Designing a minibinder against the RRM domain of Aspergillus niger eukaryotic translation initiation factor 3 subunit B

Target sequence: TFVVIDGLPVVPEESRQKLIKFLLRKLNTVGHTSEDAVFMPLNDKNMSEGFAFVEYETPEQAIAAVKQLHGVPLDKKHTLAVNKLMD

Starting binder sequence: SSLAKNLSPEEKKKLTQVISKFNDKVRELARVDPDDEKEIEKLQKELKELLKEAVKYLKKYLEEIYENFTYDNIYEQVKAVIRVLKEFQKQ

Folding the sequences together gives this model.
């Protein structure tokens, strides 16, 4: 089950995995996922766009992620926005 | 790449435009109040239509790499779009 996360920092390609690892610390409080389950698209300038797709193993984990993480600050400038991509 | 080989320049341009619209709608969905079930359902329905449009351009490519690919599996359609985004990042 996929969720989508907006409100992430815009980072260059070389910093993307560091950001994903930081994000995983938040995501794993809800349910187990791995770096391979997180995808942050890059734009034409090799910068992230500020959002990510995250694949959870169960629908229940995805629902918990929405409830626990939507509206939660990531840092001083960024607040997570989290919803299920599909049913 | 096999994606560039299977699509004309016009098809690649149209696919890029559809995926851009899909990503914009994904971000819009992410920002909706999770308790606003009607708005979430509306946006998810729009995303499903954008997926169908994107799959139209990817059909030939997807059939070559998936032995049993079907167009009516929404989860596999999402995975296909994510794979295309990864390919765009390599180019």
């Amino acid at each position: 089950t996929f969720v989508v996360i907006d409100g992430l920092p815009v980072v260059p390609e070389e910093s993307r995995q560091k950001l994903i690892k930081f994000l995983l610390r938040k995501l794993n409080t809800v349910g187990h996922t791995s770096e391979d389950a997180v995808f942050m698209p890059l734009n034409d300038k090799n910068m992230s766009e500020g959002f990510a797709f995250v694949e959870y193993e169960t629908p229940e984990q995805a629902i918990a992620a929405v409830k626990q993480l939507h509206g939660v600050p990531l840092d001083k400038k960024h607040t997570l926005a989290v919803n299920k991509l599909m049913d | 790449s096999s994606l560039a080989k299977n699509l004309s320049p016009e098809e690649k341009k149209k696919l890029t435009q559809v995926i851009s619209k899909f990503n914009d709608k994904v971000r819009e969905l992410a920002r909706v109040d999770p308790d606003d079930e009607k708005e979430i359902e509306k946006l998810q329905k729009e995303l499903k239509e954008l997926l169908k449009e994107a799959v139209k351009y990817l059909k030939k490519y997807l059939e070559e790499i998936y032995e049993n690919f079907t167009y009516d599996n929404i989860y596999e359609q999402v995975k296909a779009v994510i794979r295309v985004l990864k390919e765009f990042q390599k180019q």

All structures and binding effects below came from computational prediction, so they are plausible estimates and not measurements.

1. The starting design served as the parent, the best design so far against which each mutant was compared. The first replacement, N6->G, changed a binder loop residue that had no lasting contact with the target. Predicted affinity held steady. Glycine made no contact either, so the interface probably had little use for this side chain. The parent was kept.

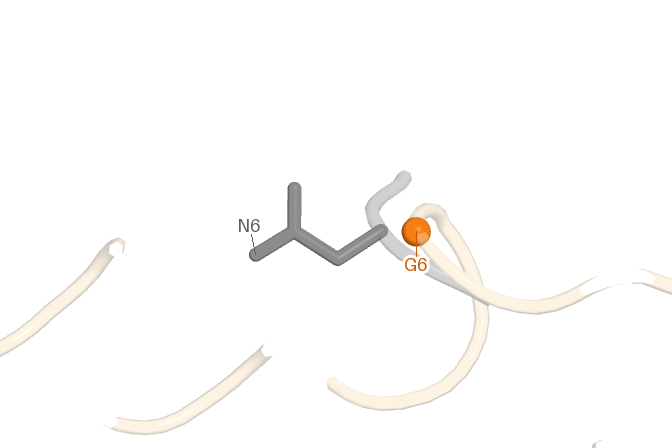
N6->G, with the old side chain in gray and the new in orange; target residues, blue in these close-ups, are too distant to appear here. Each close-up shows one of several predicted models, with close polar atoms joined by dashes; only those that persist from model to model count as bonds in the text.

2. R27->D replaced an arginine in binder helix 1 that lay against target D6 and F51, formed a salt bridge with D6 and hydrogen-bonded to the backbone of target E49. Predicted affinity fell sharply. The mutant could not be placed reliably on the target. Aspartate would remove the salt bridge and bring a negative charge near an acidic residue, a likely cause of the loss. The parent stayed.

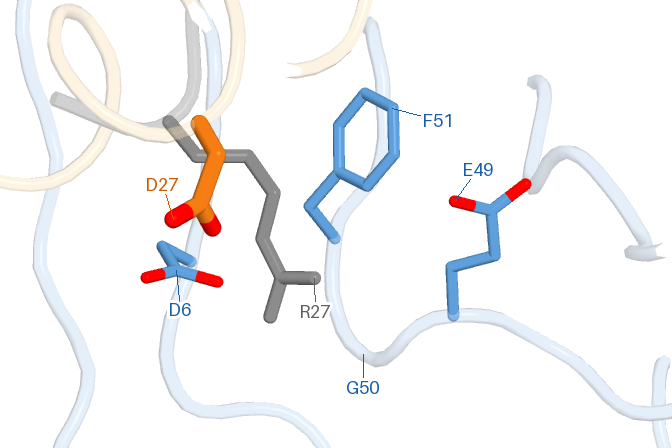
R27->D with target D6, E49, G50 and F51.

3. R27->K exchanged the same arginine, with its links to target D6, E49 and F51, for lysine. Predicted affinity was essentially unchanged. Lysine reproduced the salt bridge, the backbone hydrogen bond and the contact with F51. Taken with the aspartate result, this suggested that the site wanted a long, positively charged side chain, and that either basic residue would serve. The parent retained arginine.

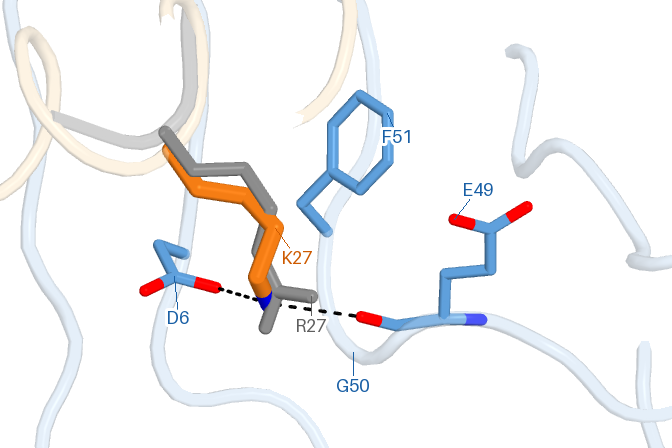
R27->K with target D6, E49, G50 and F51.

4. L47->M altered a leucine in binder helix 2 that only grazed target L85 and M86. There was no real change in predicted affinity. The flexible methionine settled against both residues, while binder Q44 moved its hydrogen bond from the backbone of target K84 to that of L85. Closer contact here apparently added little, and the replacement was not kept.

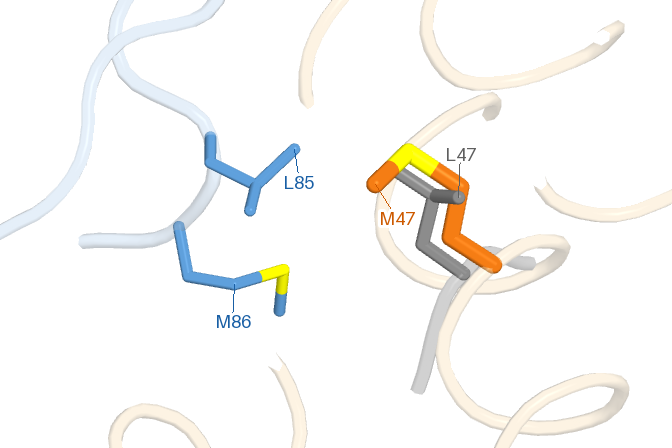
L47->M with target L85 and M86.

5. F22->D replaced a ring in binder helix 1 that rested on target F53. Predicted affinity stayed level. Aspartate made no stable contact, and binder Y75 and Q89 lost touch with target E55 and F39, respectively. Meanwhile binder L47 reached target L85, and binder K86 and Q89 gained hydrogen bonds to target D36 and R16. These gains may have offset the losses, or the ring contact may have been worth little. The parent remained.

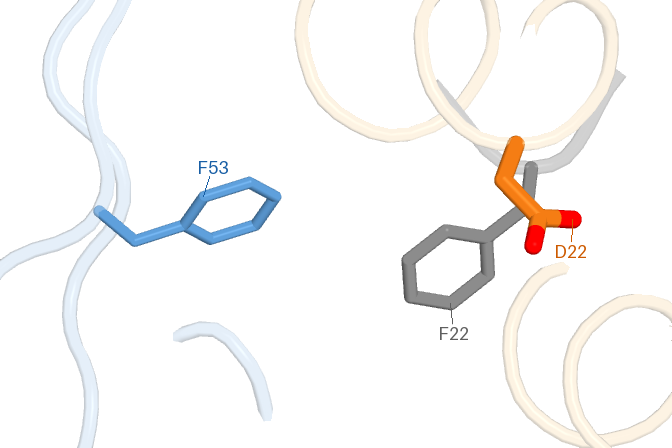
F22->D with target F53.

6. V26->T/P34->I/Q89->M changed three binder sites. V26 had touched target V4, F51, F53 and L85, and P34 had touched target V66 and H70. Q89 had lain along target F39, P41 and L42, hydrogen-bonding to the L42 backbone. Predicted affinity neither rose nor fell appreciably. T26 kept its partners except F51, I34 kept both, and M89 held P41 and L42 but lost F39 and the hydrogen bond. Binder L85 also left target F39, while binder L29 added contacts with target V4 and N83. Broadly similar side-chain sizes may explain the tolerance. None was adopted.

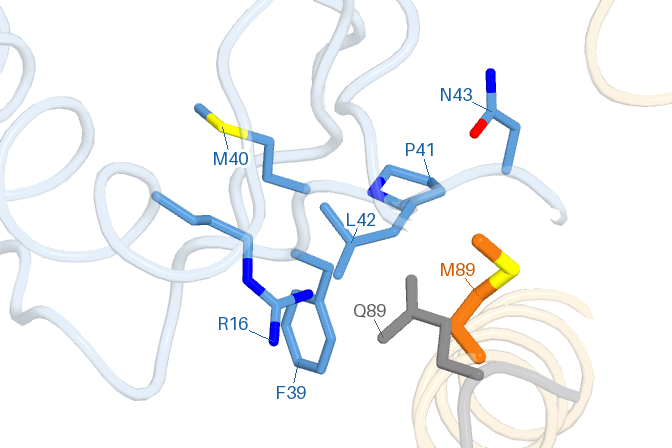
Q89->M with target R16, F39, P41 and L42 among its neighbors.

7. I40->Q changed a residue of binder helix 2 that just brushed target N83. Predicted affinity was much as before. Glutamine was equally marginal, although binder Q44 gained a hydrogen bond to the backbone of target M86. This edge position seemed to accept either a polar or a nonpolar side chain, and the parent stood.

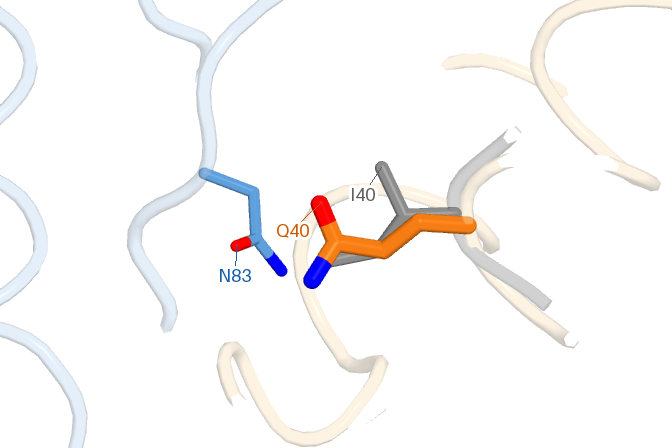
I40->Q with target N83.

8. In L29->E/R31->M/L47->Q, binder L29 had touched target L85 and made a backbone hydrogen bond to target N83. Binder R31 had formed a salt bridge with target D6, and binder L47 had skimmed target L85 and M86. Predicted affinity dropped steeply, and no dependable complex emerged. Putting polar groups in place of two leucines near a hydrophobic patch could have been costly, as could losing the salt bridge, but the effects could not be separated. The mutant was discarded.

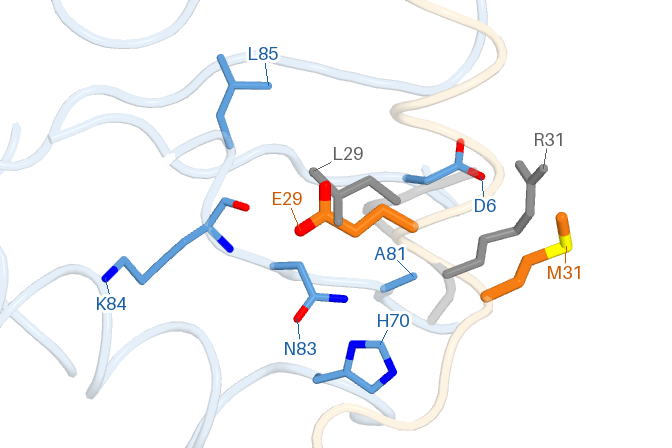
R31->M and L29->E with target D6, N83, K84 and L85 among the surrounding residues.

9. L29->F/L51->F/L85->I replaced three binder leucines. L29 had contacted target N83 and L85, L51 had lightly met target M86, and binder L85 had leaned on target F39. Predicted affinity fell. F29 kept its backbone hydrogen bond and spread over target N83, K84 and L85, I85 still met F39, and F51 had no steady partner. Binder V26, Q44 and Y75 lost interactions with target F51, K84 and E55, respectively. The added bulk may have disturbed how the helices sat, though no single replacement could be blamed. The parent was retained.

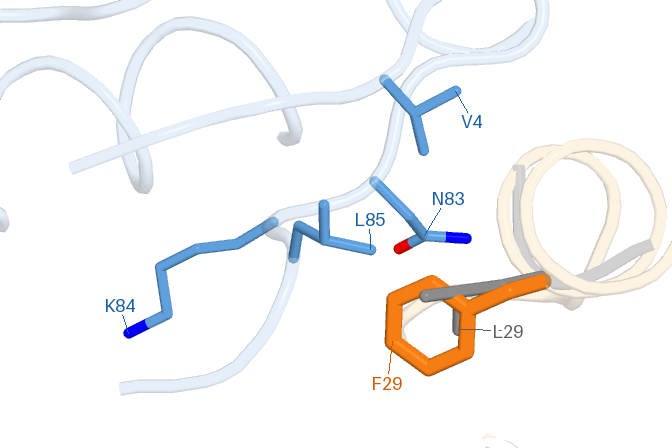
L29->F with target V4, N83, K84 and L85.

10. R27->G/L29->F/L51->Q changed the binder arginine paired with target D6, the leucine beside target N83 and L85, and the leucine at the fringe of target M86. The fall in predicted affinity was large, and the mutant had no trustworthy placement. Glycine cannot form a salt bridge and tends to weaken helices, which fitted the earlier results at position 27, but the other replacements may also have contributed. The parent was unchanged.

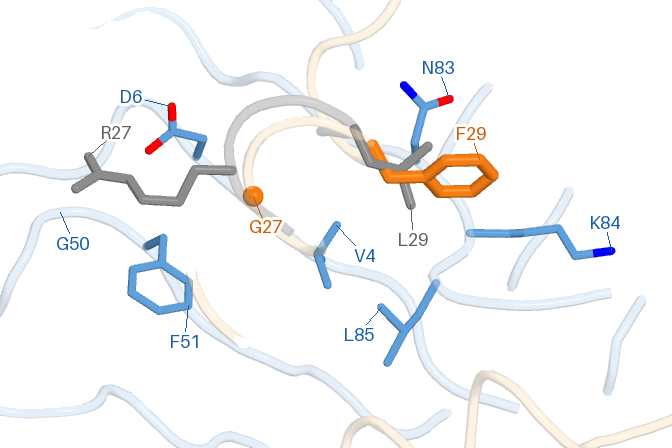
R27->G and L29->F with target D6, F51, N83 and L85 among the nearby residues.

11. S2->N/A4->S/N23->T combined two binder loop positions that had no regular target contact with a helix 1 asparagine that touched target F51. Predicted affinity stayed about the same. The loop residues remained uninvolved, and threonine still met F51, so the interface was probably little altered. These replacements were not carried forward.

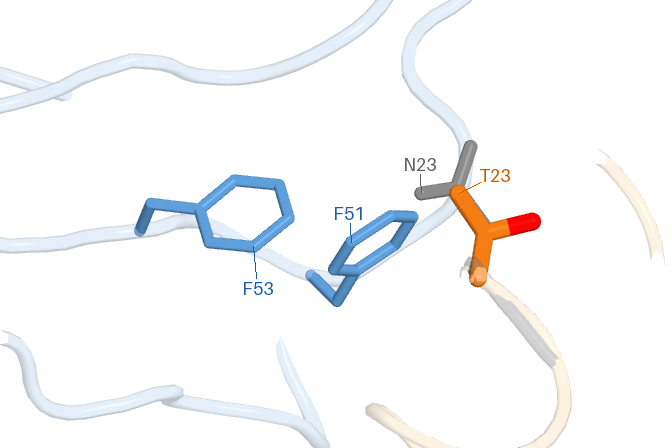
N23->T with target F51 and F53.

12. L85->F enlarged the leucine in binder helix 4 that sat against target F39. No clear shift in predicted affinity followed. The new ring found no stable partner, while binder L47 moved closer to target L85 and M86. An aromatic residue was tolerated here but offered no evident benefit alone, and the parent kept leucine.

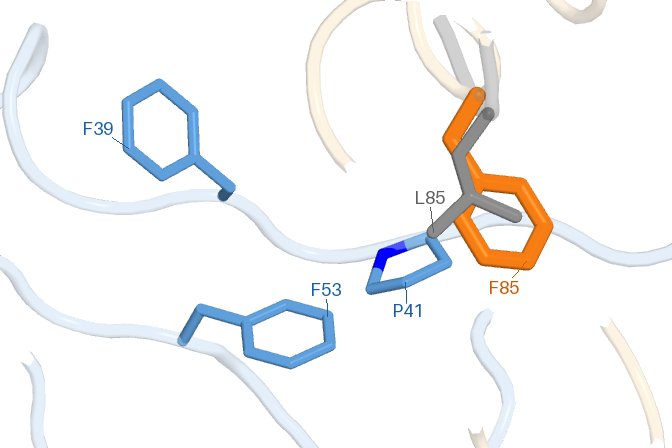
L85->F with target F39, P41 and F53.

13. In F22->Y/A30->I/L47->E, binder F22 had touched target F53, and binder L47 had been in slight contact with target L85 and M86. Binder A30 had sat against target V4 and D6, with a backbone hydrogen bond to target N83. Predicted affinity fell a long way, and the binding arrangement became uncertain. Isoleucine might have crowded the space alanine occupied, or glutamate might have been unsuited to its nonpolar neighbors. Neither explanation was tested alone, and the mutant was dropped.

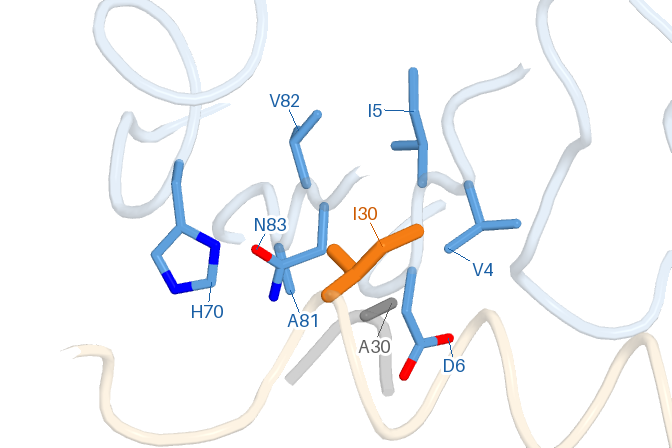
A30->I with target V4, D6 and N83 among the adjacent residues.

14. N23->R lengthened the binder residue that touched target F51. Predicted affinity remained level. Arginine kept that contact and added a salt bridge to target E49. Exposed salt bridges often yield little because both charges are already well hydrated, which may have been the case here. The parent stayed.

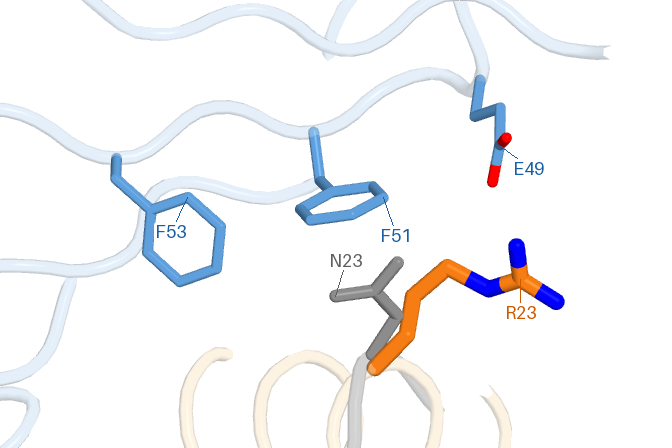
N23->R with target E49, F51 and F53.

15. In S20->T/R31->F/L85->F, binder S20 had had no persistent target contact, R31 had formed a salt bridge with target D6, and binder L85 had touched target F39. Predicted affinity rose, and this mutant became the parent. The binder shifted on the target. F31 lay against target V4, D6, A81, V82 and N83, T20 reached target E49, and F85 met target F39. Binder T16 gained contact with target N43 and D44, and binder Q17 hydrogen-bonded to D44. In exchange, binder F22 left target F53, and binder V26 left target V4 and F51. The broad ring contact and the new hold on the target loop plausibly outweighed the lost salt bridge. L85->F alone had been neutral, so the gain presumably needed at least one of the other replacements.

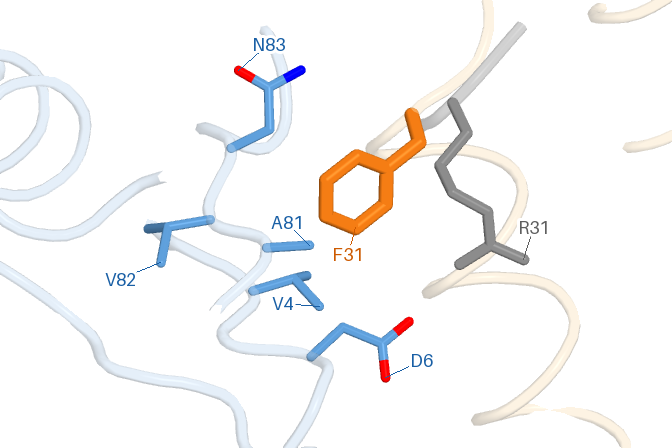
R31->F with target V4, D6, A81, V82 and N83.

16. Y75->H changed a tyrosine in binder helix 4 that, in the new parent, rested on target L85 and M86. Predicted affinity was about equal to the parent's. Histidine lost L85 but kept M86 and hydrogen-bonded to its backbone, perhaps an even trade of nonpolar contact for a polar bond. Tyrosine was retained.

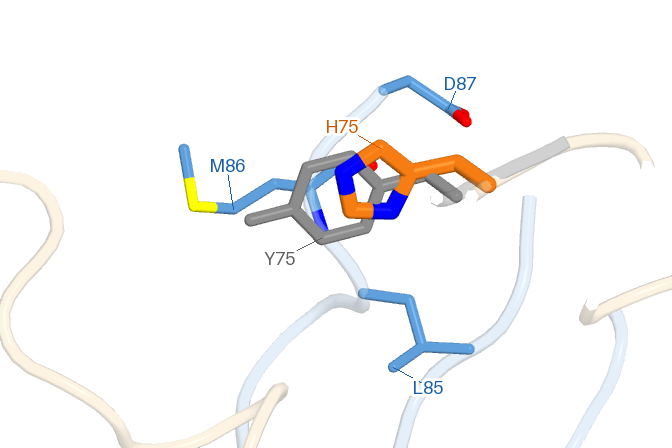
Y75->H with target L85, M86 and D87.

17. A30->V enlarged a binder alanine that touched target V4 and made a backbone hydrogen bond to target N83. Predicted affinity rose, making this mutant the parent. Valine gave up those interactions and nestled against target N83 and L85. Binder T20 gained a hydrogen bond to target E49, and binder K79 gained one to the backbone of target M86. Against this, binder D24 came near the like-charged E49, and binder N23, R27 and F31 lost close contact with target P41, D6 and V4, respectively. A modestly larger hydrophobic group probably filled this space better. The earlier isoleucine mutant had a different parent and other replacements, so it set no firm size limit.

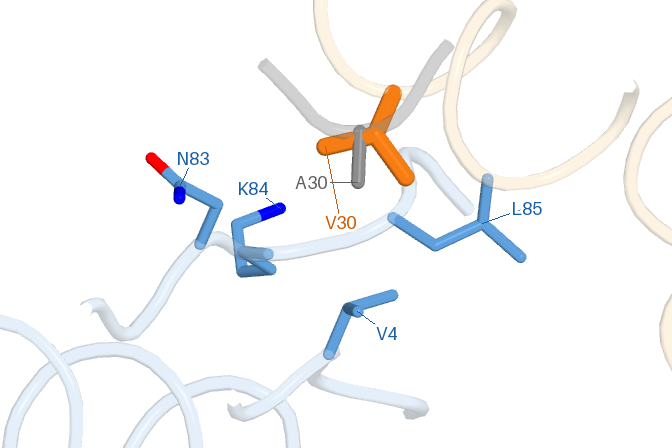
A30->V with target V4, N83, K84 and L85.

18. In L29->W/K86->W/K90->R, binder L29 had touched target L85. Binder K86 had lain on target F39 and hydrogen-bonded to the backbone of target D36, and binder K90 had formed a salt bridge with D36. Predicted affinity fell substantially. W29 still met L85 and R90 kept the salt bridge, while W86 touched target R16, F39 and M40 but lost the hydrogen bond. A few contacts appeared elsewhere, including binder V30 with target V4. However, binder T20 and K79 lost their recently gained hydrogen bonds, and K79 left target L85. The tryptophans may have pushed the helices out of position, although the contacts did not fully explain so large a fall. The parent was kept.

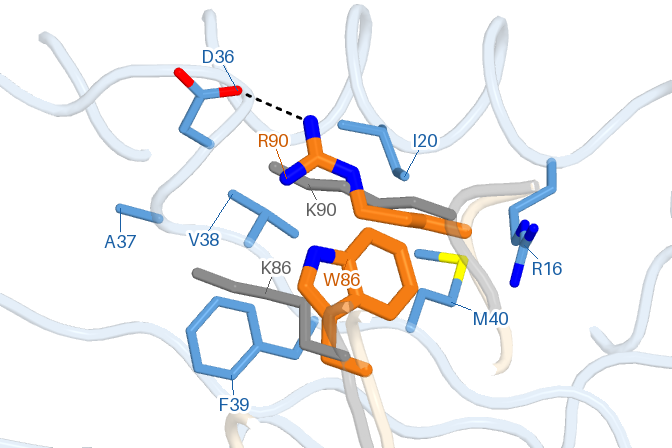
K86->W and K90->R with target R16, D36, F39 and M40 among the residues drawn.

19. R83->F replaced an arginine in binder helix 4 that lay against target F2 and formed a salt bridge with target E55. Predicted affinity fell. Phenylalanine engaged neither residue, and binder K79 lost its hydrogen bond to the backbone of target M86. Arginine probably suited the site because it could lie along a ring while its charged tip reached an acid. The replacement was rejected.

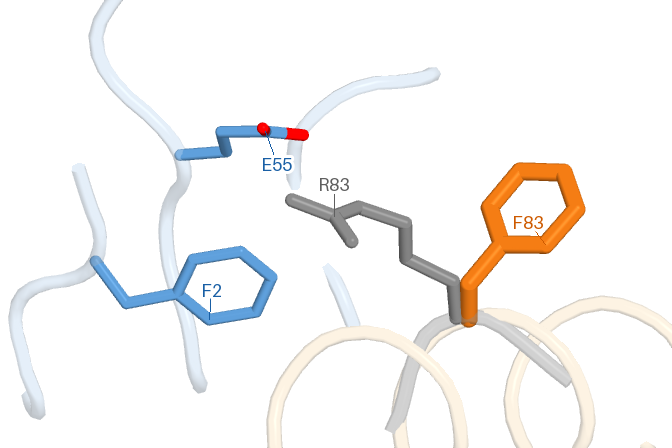
R83->F with target F2 and E55.

The best design overall was mutant 17, which carried S20->T/A30->V/R31->F/L85->F. Its predicted affinity was far above that of the starting design, and its interface was modelled with confidence.

Final binder sequence: SSLAKNLSPEEKKKLTQVITKFNDKVRELVFVDPDDEKEIEKLQKELKELLKEAVKYLKKYLEEIYENFTYDNIYEQVKAVIRVFKEFQKQ

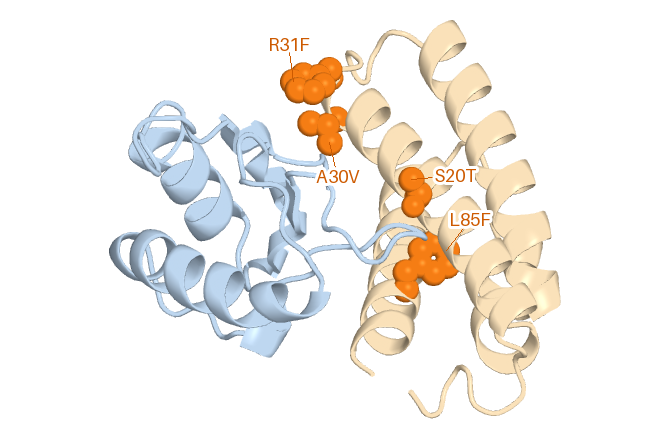
The whole final complex, with the target in pale blue, the binder in pale orange and side chains that differ from the start as orange spheres.

The predictions favored a binder whose helices 1 and 4 covered the target's exposed hydrophobic residues and paired positive charges with the acids around them. The clearest requirements were a long basic side chain at binder 27, arginine or lysine, for target D6 and F51, and arginine at binder 83 for target F2 and E55. Valine was preferred to alanine at binder 30, beside target N83 and L85. Phenylalanine at binder 31 and threonine at binder 20 were favored as part of a combination that also brought binder T16 and Q17 to the target loop around D44.

The rest of the modelled interface had less direct support. Nonpolar binder V26, L29, I82 and F85 together covered target F2, F39, F53 and L85. Binder Y75 and K79 held the target's C-terminal end, while binder K86 and K90 engaged target D36. Binder positions 6, 22, 23 and 40 tolerated replacement in the starting design without a predicted gain.

The predictions argued against an acid at binder 27 and against trading the arginine at 83 for phenylalanine. They also disfavored combinations that put glutamate or a large aromatic residue at binder 29, glutamine or glutamate at 47, or tryptophan at 86, although none of these was tested alone. Added contacts did not reliably raise predicted affinity, particularly when existing hydrogen bonds were lost along the way.